The binder covers a mixed surface on its target: an exposed strand, a nonpolar patch where that strand meets a helix, and a rim of loops and charged side chains. The target is a dinitrogenase iron-molybdenum cofactor biosynthesis domain-containing protein from Methanobacterium.

Target sequence: MSIKVAVASSDGKYINQHFGMASQFLIFQLNDDGTHKFLELRENKPACGVDGHSATSMEDSVKLIADCQVVIASQIGPGAIDILLENNIDPYIAPTFIEDALEKMVEIRKKKND

Starting minibinder, 92 residues: NKYIERLKELLKEYFNLHKELFKLFEKAGVKAAKYIPELPDSDNPNGLNYIPELIELIKDPEIKKEAKKYKDEILDVQFEISEVLMEIRKQQ

Predicted structure:
Amino acid sequence: MSIKVAVASSDGKYINQHFGMASQFLIFQLNDDGTHKFLELRENKPACGVDGHSATSMEDSVKLIADCQVVIASQIGPGAIDILLENNIDPYIAPTFIEDALEKMVEIRKKKND
Amino acid sequence: NKYIERLKELLKEYFNLHKELFKLFEKAGVKAAKYIPELPDSDNPNGLNYIPELIELIKDPEIKKEAKKYKDEILDVQFEISEVLMEIRKQQ
Repeated sequence: MSIKVAVASSDGKYINQHFGMASQFLIFQLNDDGTHKFLELRENKPACGVDGHSATSMEDSVKLIADCQVVIASQIGPGAIDILLENNIDPYIAPTFIEDALEKMVEIRKKKND
Repeated sequence: NKYIERLKELLKEYFNLHKELFKLFEKAGVKAAKYIPELPDSDNPNGLNYIPELIELIKDPEIKKEAKKYKDEILDVQFEISEVLMEIRKQQ
């Protein structure tokens, strides 16, 4: 069974955005055979305009990636962790190259399946 | 609480791994701070997002190899910290 992983990145190379401040998410599919595939970029636009960024945009970000089982960002605050877990999205904090983080996620999934 | 005690251990290991890695940067003549303003991450005031790129600047192959080992260990610890945090938050 494959899963979707959302990555908070502005440059497609490095996991460089906080979850609560992310301007976009890159969506990857992790396959059962240990491979991964880039699916799409999703832009995270504010619901209430330029000056209205608040705690409510946190819920909009979660809705944007609600089909993902995992999110990886450079930082994730405790309130965001609670909301993500309530929505069955596992939060990982890993400011590193996207490729390295995805390879580690594959490793973890293989160990859980032993 | 076993998860809180584990988190304390992981944070100690996290900081120790960073200390050792920055000793290698110093030994290799790589100045970590010089790339902070030019990195594309405005959300990371600590500069930790720069570490993989700083390692690529190391010219000495034995020092670079050792630095990559610390990078891999830091990633392992980061993921375990994330999983322990999830368990702590689930317990409320």

Every structure and outcome here comes from computation, not measurement. Each trial makes substitutions in the parent, meaning the best binder so far.

## Trial 1: Reversing a charge

Problem: Binder Glu83 hydrogen-bonds to target Tyr92 and rests against it. Does p.Glu83Lys make the association less stable?

Solution: Yes, it is predicted to be less stable, so the parent stays. Lysine keeps the contact without the hydrogen bond, and binder Glu53 loses its salt bridge to target Lys13. Either loss may contribute.

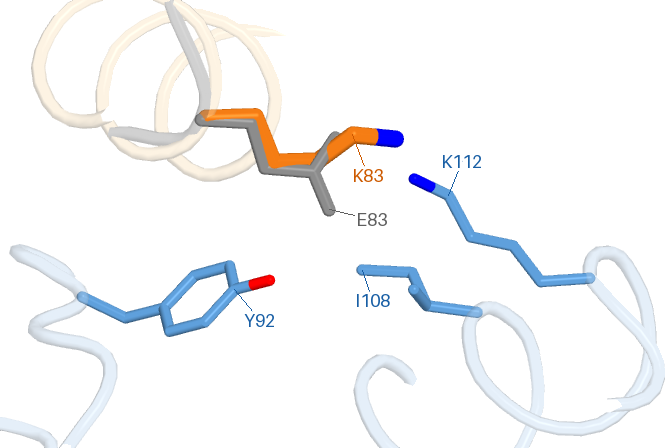
p.Glu83Lys near target Tyr92 and Ile108, with the old side chain gray, the new one orange and target residues blue. Only one of the repeated predictions is pictured each time, with dashes for its possible hydrogen bonds; the discussion ignores those that don't recur across predictions.

## Trial 2: Glycine in the loop

Problem: Binder Asp41 has no steady partner on the target. Suppose someone swaps in p.Asp41Gly. Would that be an upgrade for binding?

Solution: Yes, a predicted upgrade, and this becomes the parent. Target Gln75 gains hydrogen bonds to binder Ser42 and the backbones of Gly41 and Leu39. Glycine's flexibility probably lets the loop settle against it.

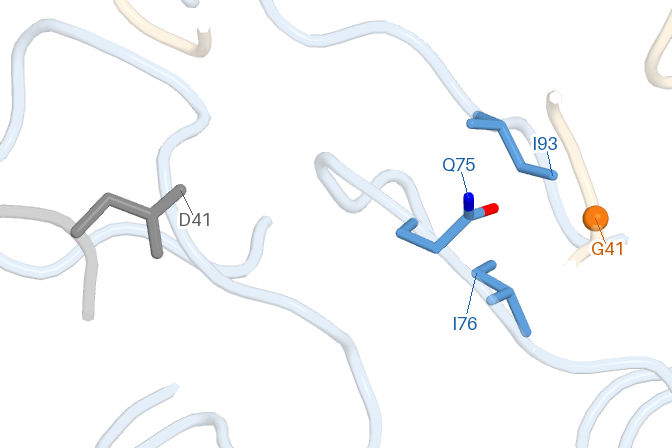
p.Asp41Gly near target Gln75, Ile76 and Ile93, with the old binder laid onto the new pose.

## Trial 3: Three acids

Problem: On the binder's third helix, Leu75 touches target Asp100 and Lys104. Binder Phe79 nestles among target Tyr92, Ala94, Ala101, Lys104, Met105 and Ile108, while binder Ser82 hydrogen-bonds to the target's Ile93 backbone. Does p.Leu75Glu + p.Phe79Glu + p.Ser82Asp weaken or strengthen binding?

Solution: It greatly weakens predicted binding, and no reliable complex emerges. Burying charges against a largely nonpolar patch is a likely cause.

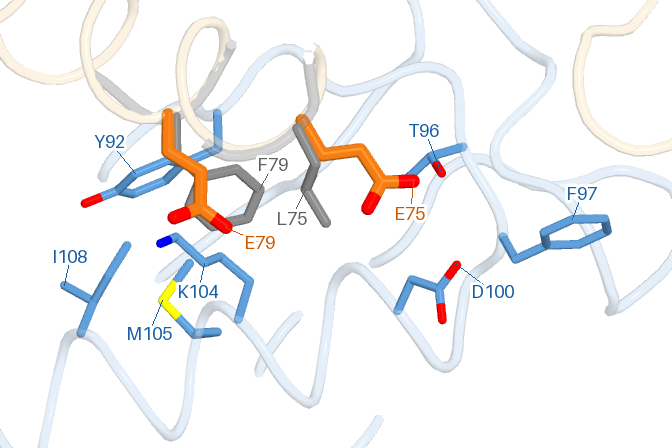
p.Phe79Glu and p.Leu75Glu laid onto the parent's pose, near target Tyr92, Asp100 and Lys104.

## Trial 4: Close relatives

Problem: Binder Glu38 grazes target Gln75, to which binder Ser42 hydrogen-bonds. Binder Gln78 skims target Ile93, Ala94 and Pro95. What is the expected affinity change for p.Glu38Asp + p.Ser42Thr + p.Gln78Glu?

Solution: An expected increase, and all three carry forward. Asp38 and Thr42 preserve the old contacts, while Glu78 settles against target Ala94 and Pro95. Binder Pro40 also gains contact with target Ile93, and binder Glu56 with target Tyr14 and Phe97. A closer fit may explain the gain, but no single substitution can claim it.

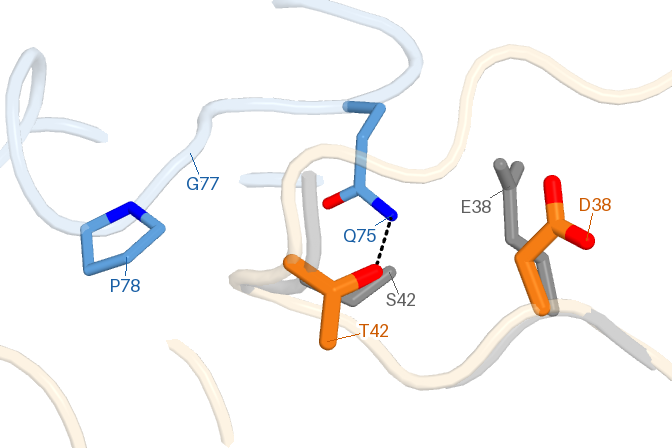
p.Ser42Thr and p.Glu38Asp near target Gln75, Gly77 and Pro78.

## Trial 5: Along the third helix

Problem: Binder Leu75 meets target Asp100 and Lys104, and binder Leu85 brushes target Ile93. Binder Arg89 touches target Ile81 and forms a salt bridge with Asp82. Does p.Leu75Ile + p.Leu85Tyr + p.Arg89Met destabilize the association?

Solution: Yes, the modelled association is far less stable. Ile75 adds target Thr96, Tyr85 reaches target Ile81, and Met89 moves to target Leu85. These contacts may be poor compensation for the lost salt bridge.

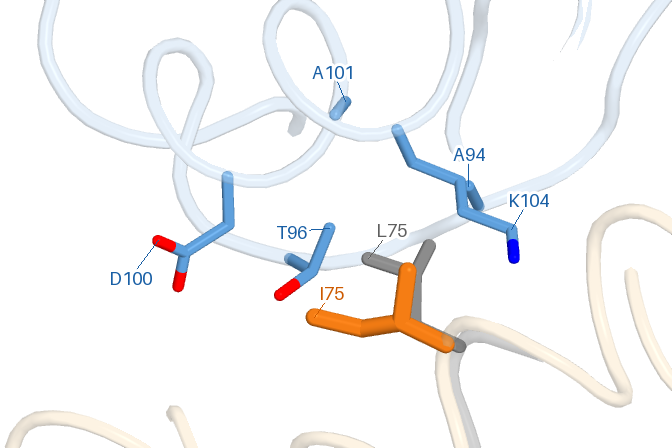
p.Leu75Ile near target Thr96, Asp100 and Lys104.

## Trial 6: Leucine in the loop

Problem: Binder Tyr50 only grazes target Asn16. Would swapping in p.Tyr50Leu be an upgrade?

Solution: No, the prediction is more of a wash, and the parent stays. Leu50 meets target Tyr14, but binder Glu56 loses its contacts with target Tyr14 and Phe97, perhaps cancelling the gain.

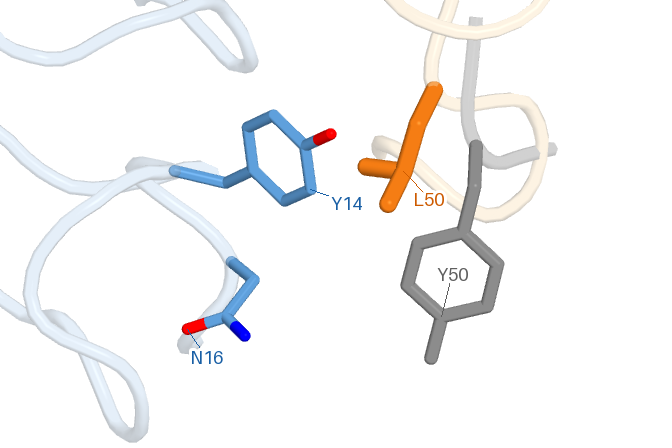
p.Tyr50Leu beside target Tyr14 and Asn16.

## Trial 7: Larger side chains

Problem: Binder Glu56 engages target Lys13, Tyr14 and Phe97. Binder Glu78 and Ser82 line the target from Tyr92 to Pro95. Does p.Glu56Phe + p.Glu78Trp + p.Ser82Met weaken or strengthen binding?

Solution: Predicted binding weakens sharply. Phe56 finds no steady partner, and Met82 touches target Tyr92 and Ile93, while Trp78 takes over the hydrogen bond to the latter's backbone. The binder shifts and loses both backbone bonds to target Gln75, suggesting too much bulk along the strand.

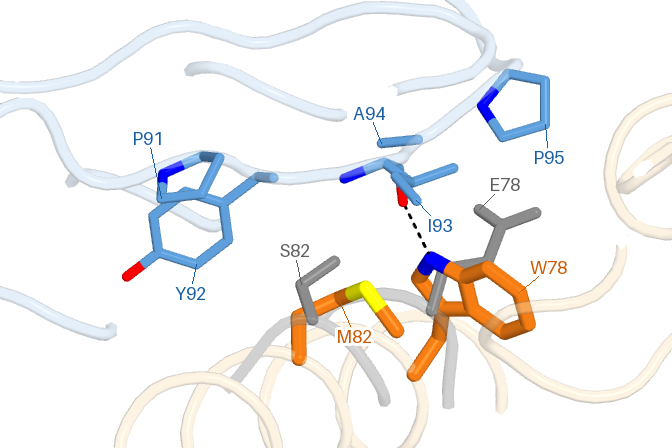
p.Ser82Met and p.Glu78Trp along target Pro91 through Pro95.

## Trial 8: Tryptophan at 82

Problem: Binder Ser82 lies against target Tyr92 and bonds to the Ile93 backbone. What affinity change is expected for p.Ser82Trp?

Solution: A large predicted decrease, with no dependable placement of the binder. A site that fits serine probably cannot accommodate two fused rings.

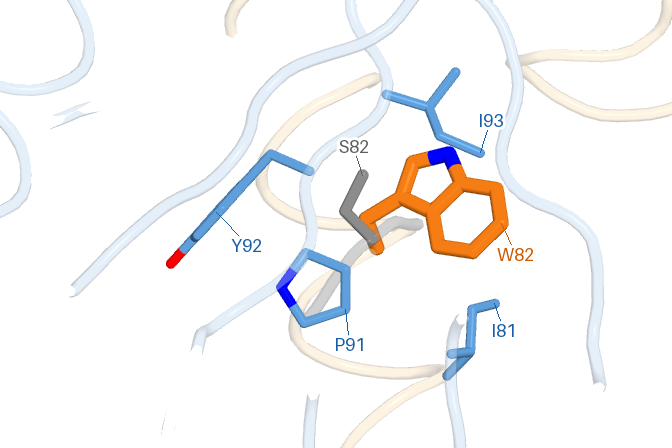
p.Ser82Trp near target Ile81, Tyr92 and Ile93.

## Trial 9: A hydroxyl and two charges

Problem: Binder Tyr50 skims target Asn16, binder Asp76 pairs with target Lys104, and binder Glu83 hydrogen-bonds to target Tyr92. Does p.Tyr50Phe + p.Asp76Ala + p.Glu83Arg make the association less stable?

Solution: No, computed stability is about the same, and the parent stays. The salt bridge and hydrogen bond disappear, though Arg83 still touches target Tyr92. Phe50 may compensate by lying against target Tyr14, Asn16 and Pro95.

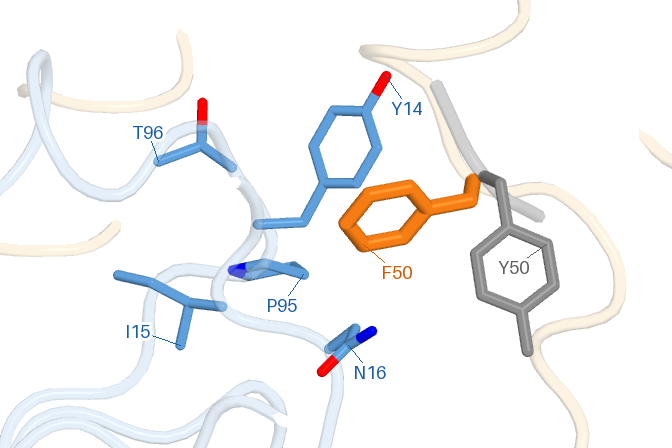
p.Tyr50Phe near target Tyr14, Asn16 and Pro95.

## Trial 10: Tryptophan at 86

Problem: Binder Met86 covers target Leu85, Asp90, Pro91 and Tyr92. Suppose someone tries p.Met86Trp. Is that an upgrade?

Solution: No, it is a predicted wash and is not kept. Tryptophan retains those contacts and hydrogen-bonds to the target's Pro91 backbone. There seems to be room for bulk here, but little reward.

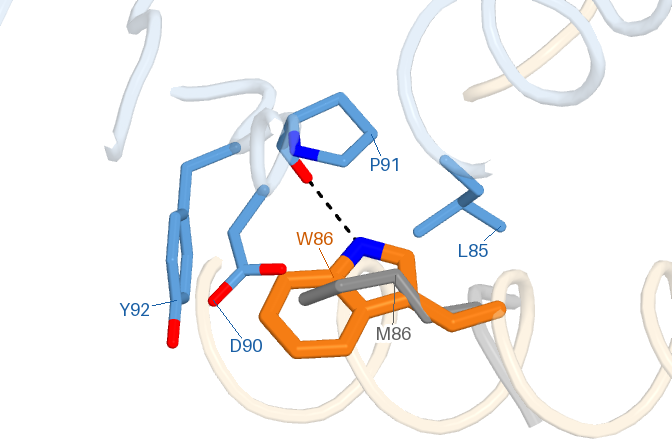
p.Met86Trp near target Leu85, Asp90, Pro91 and Tyr92.

## Trial 11: Adding a hydroxyl

Problem: Binder Phe79 sits between the target strand bearing Tyr92 and the helix bearing Ala101. Does p.Phe79Tyr weaken or strengthen binding?

Solution: Neither; predicted binding is steady, and phenylalanine stays. Tyrosine keeps the ring's contacts and hydrogen-bonds to the target's Ala101 backbone. That bond may only repay the cost of taking the hydroxyl out of water.

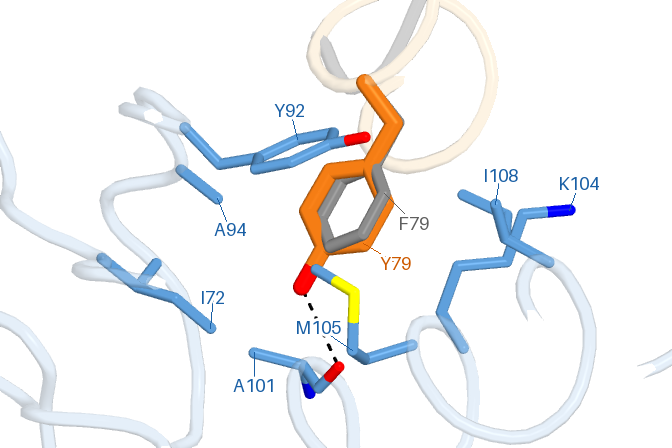
p.Phe79Tyr among target Tyr92, Ala101 and Met105.

## Trial 12: Polar replacements

Problem: Binder Thr42 bonds to target Gln75, while binder Leu75 and Phe79 cover the patch around target Lys104. What is the expected affinity change for p.Thr42Gln + p.Leu75Ser + p.Phe79Glu?

Solution: A steep decrease is expected, and the binder's position becomes uncertain. Losing two hydrophobic side chains is a plausible cause, though the effects are not separated.

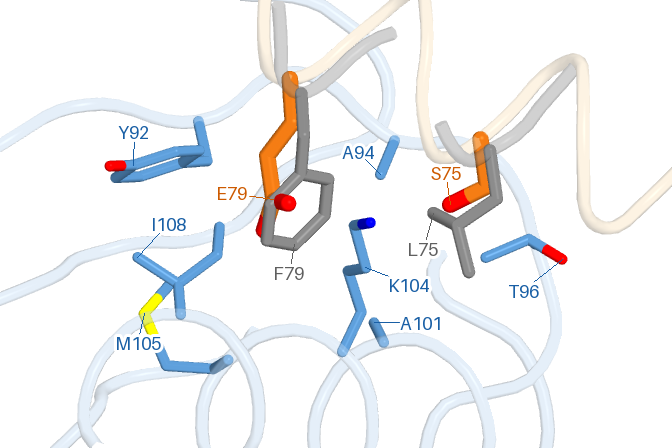
p.Phe79Glu and p.Leu75Ser laid onto the parent's pose, near target Tyr92, Thr96 and Lys104.

## Trial 13: Rearranging acids

Problem: Binder Asp76 pairs with target Lys104. Binder Glu83 and Met86 both contact target Tyr92, and the methionine also meets target Asp90. Does p.Asp76Glu + p.Glu83Phe + p.Met86Glu destabilize the association?

Solution: Yes, severely in the prediction, which yields no trustworthy arrangement. One suspect is Glu86, which would replace nonpolar contact with a negative charge beside target Asp90.

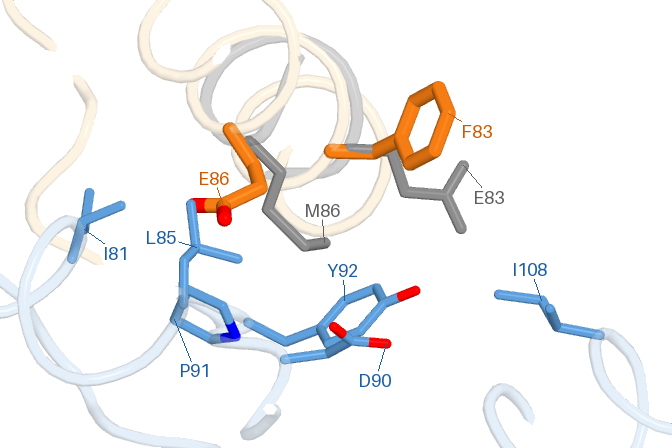
p.Met86Glu and p.Glu83Phe laid onto the parent's pose, near target Asp90, Tyr92 and Ile108.

## Trial 14: One ring in, one out

Problem: Binder Leu48 has no steady partner, binder Glu53 touches target Tyr14 near the like-charged Asp11, and binder Phe79 fills the nonpolar patch. Would p.Leu48Ser + p.Glu53Tyr + p.Phe79Ile upgrade binding?

Solution: No, it is modelled as a wash, so the parent stays. Ile79 reaches only target Tyr92, Lys104 and Ile108. Gains elsewhere may offset that: Ser48 meets target Pro95, and Tyr53 hydrogen-bonds to target Asp11 and Asn16.

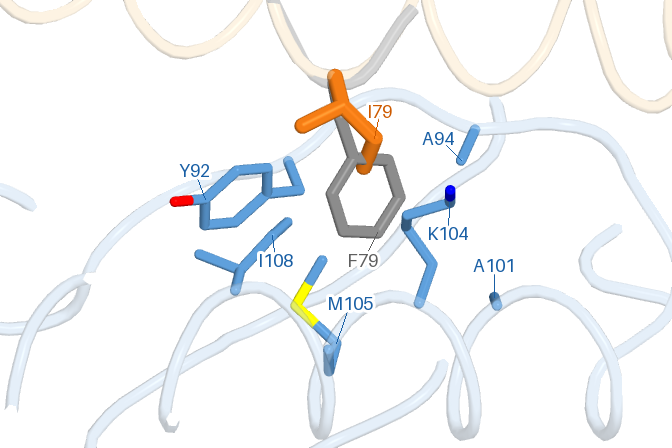
p.Phe79Ile near target Tyr92, Lys104 and Ile108.

## Trial 15: Aliphatic replacements

Problem: Binder Asp43 brushes target Gly77 and Pro78, binder Leu48 lacks steady contact, and binder Arg89 engages target Ile81 and Asp82. Does p.Asp43Ala + p.Leu48Ile + p.Arg89Leu weaken or strengthen binding?

Solution: Computed binding is much weaker. Ala43 and Ile48 make no lasting contact, and Leu89 keeps only target Ile81. As in trial 5, the missing salt bridge is a suspect, but hydrogen bonds to target Gln75 and Tyr14 are also lost.

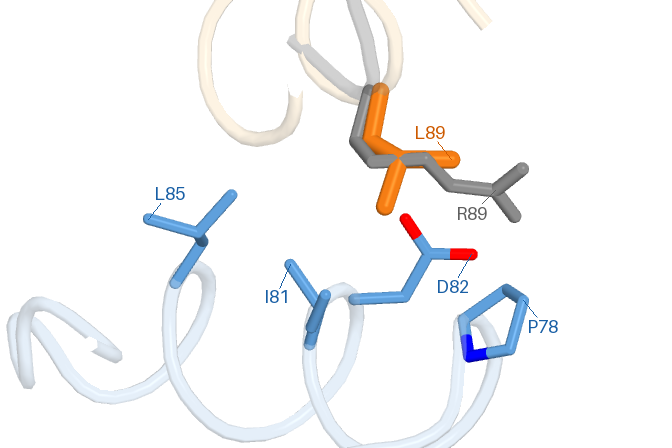
p.Arg89Leu near target Ile81 and Asp82.

## Trial 16: Replacing a proline

Problem: Pro52, on the binder's second helix, rests against target Tyr14, Thr96 and Phe97. Binder Asp43 and Leu85 hardly reach the target. What affinity change is expected for p.Asp43Tyr + p.Pro52Gln + p.Leu85Phe?

Solution: A large computed decrease. Gln52 retains only target Phe97, neither new ring finds a steady partner, and binder Glu53 and Glu56 lose interactions with target Tyr14. Compact proline may suit this aromatic surface better than polar glutamine.

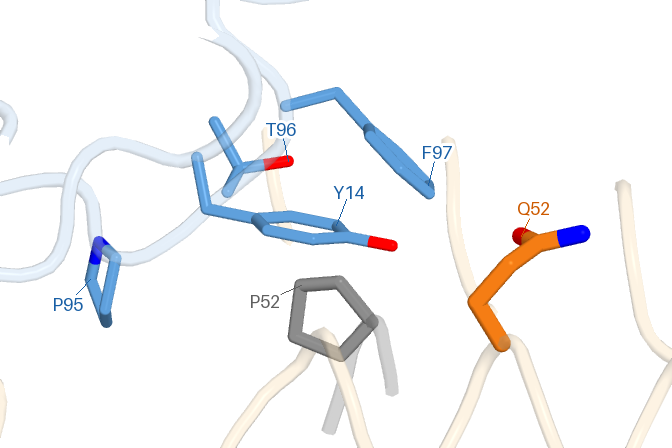
p.Pro52Gln near target Tyr14, Thr96 and Phe97.

## Trial 17: Loop and helix together

Problem: Binder Pro40 touches target Ile93, binder Gly41 bonds to target Gln75, and binder Phe79 occupies the nonpolar patch. Does p.Pro40Ser + p.Gly41Val + p.Phe79Lys make the association less stable?

Solution: Yes, predicted stability falls sharply, leaving no credible docked structure. Valine may distort the loop while lysine brings charge into the patch; either could be responsible.

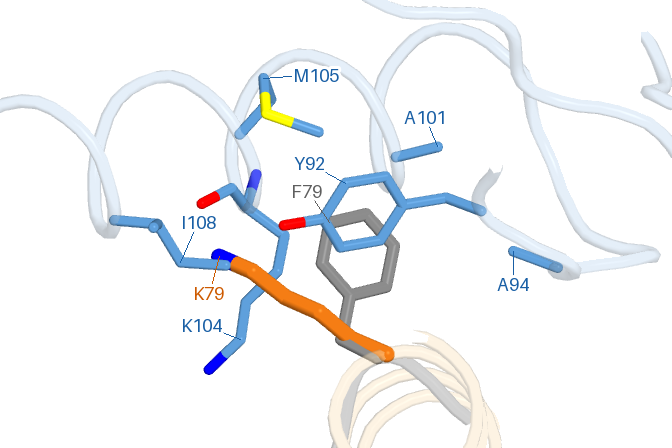
p.Phe79Lys laid onto the parent's pose, near target Tyr92, Lys104 and Met105.

## Trial 18: Facing the strand

Problem: Binder Glu78 meets target Ala94 and Pro95, binder Phe79 fills the adjacent patch, and binder Ser82 bonds to target Ile93. Would swapping in p.Glu78Ile + p.Phe79Leu + p.Ser82Pro be an upgrade?

Solution: No, a major predicted downgrade, with contacts too uncertain to read. Proline lacks serine's hydroxyl and may kink the helix, though its companions could contribute.

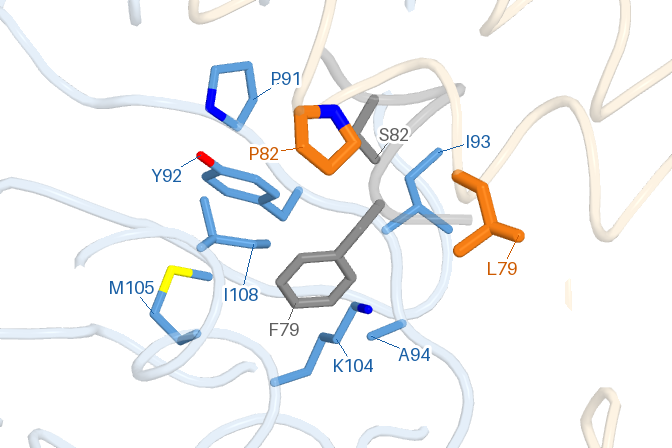
p.Phe79Leu and p.Ser82Pro near target Tyr92, Ile93 and Met105.

## Trial 19: Valine at 56

Problem: Binder Glu56 forms a salt bridge with target Lys13, hydrogen-bonds to Tyr14 and touches Phe97. Does p.Glu56Val weaken or strengthen binding?

Solution: Neither; modelled binding holds steady, and the parent stays. Valine has no lasting target contact, so the contacts alone do not explain this result.

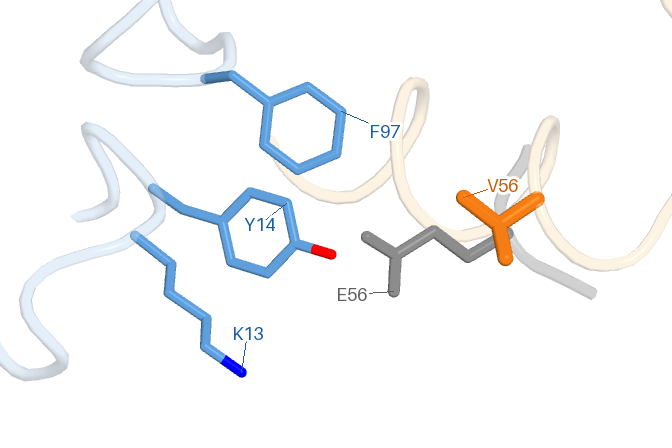
p.Glu56Val near target Lys13, Tyr14 and Phe97.

## What this target wants

The best design comes from trial 4. It carries p.Glu38Asp + p.Asp41Gly + p.Ser42Thr + p.Gln78Glu and is predicted to bind better than the start.

Final sequence: NKYIERLKELLKEYFNLHKELFKLFEKAGVKAAKYIPDLPGTDNPNGLNYIPELIELIKDPEIKKEAKKYKDEILDVEFEISEVLMEIRKQQ

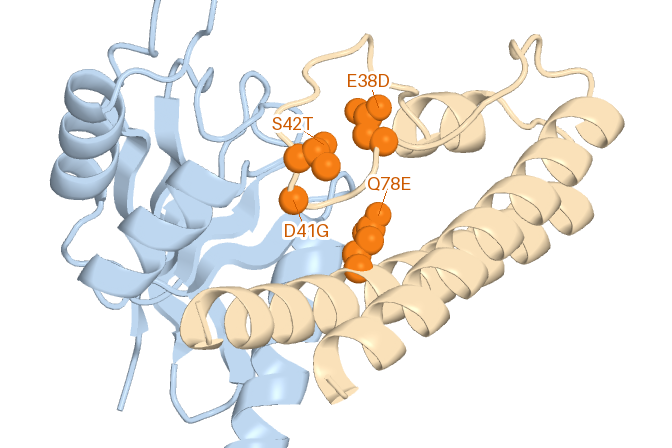
The final complex, with the target pale blue, the binder pale orange and side chains that differ from the start as orange spheres.

The predictions favor an interface built around the binder's third helix. Position 79 suits a large, mostly nonpolar side chain: phenylalanine and tyrosine do about equally well, and isoleucine is tolerated alongside other changes. Position 82 suits a small hydrogen-bond donor such as serine, while 86 accepts methionine or tryptophan. Binder Leu75, Arg89 and Pro52 look worth keeping, though that evidence comes only from combined substitutions.

In the binder's loop, the predictions favor glycine at 41, with backbone hydrogen bonds to target Gln75. Binder positions 50 and 56 are more forgiving. The changes to avoid are bulk at 82 and, judging from combined substitutions, charge at 79, proline at 82 and an acid at 86.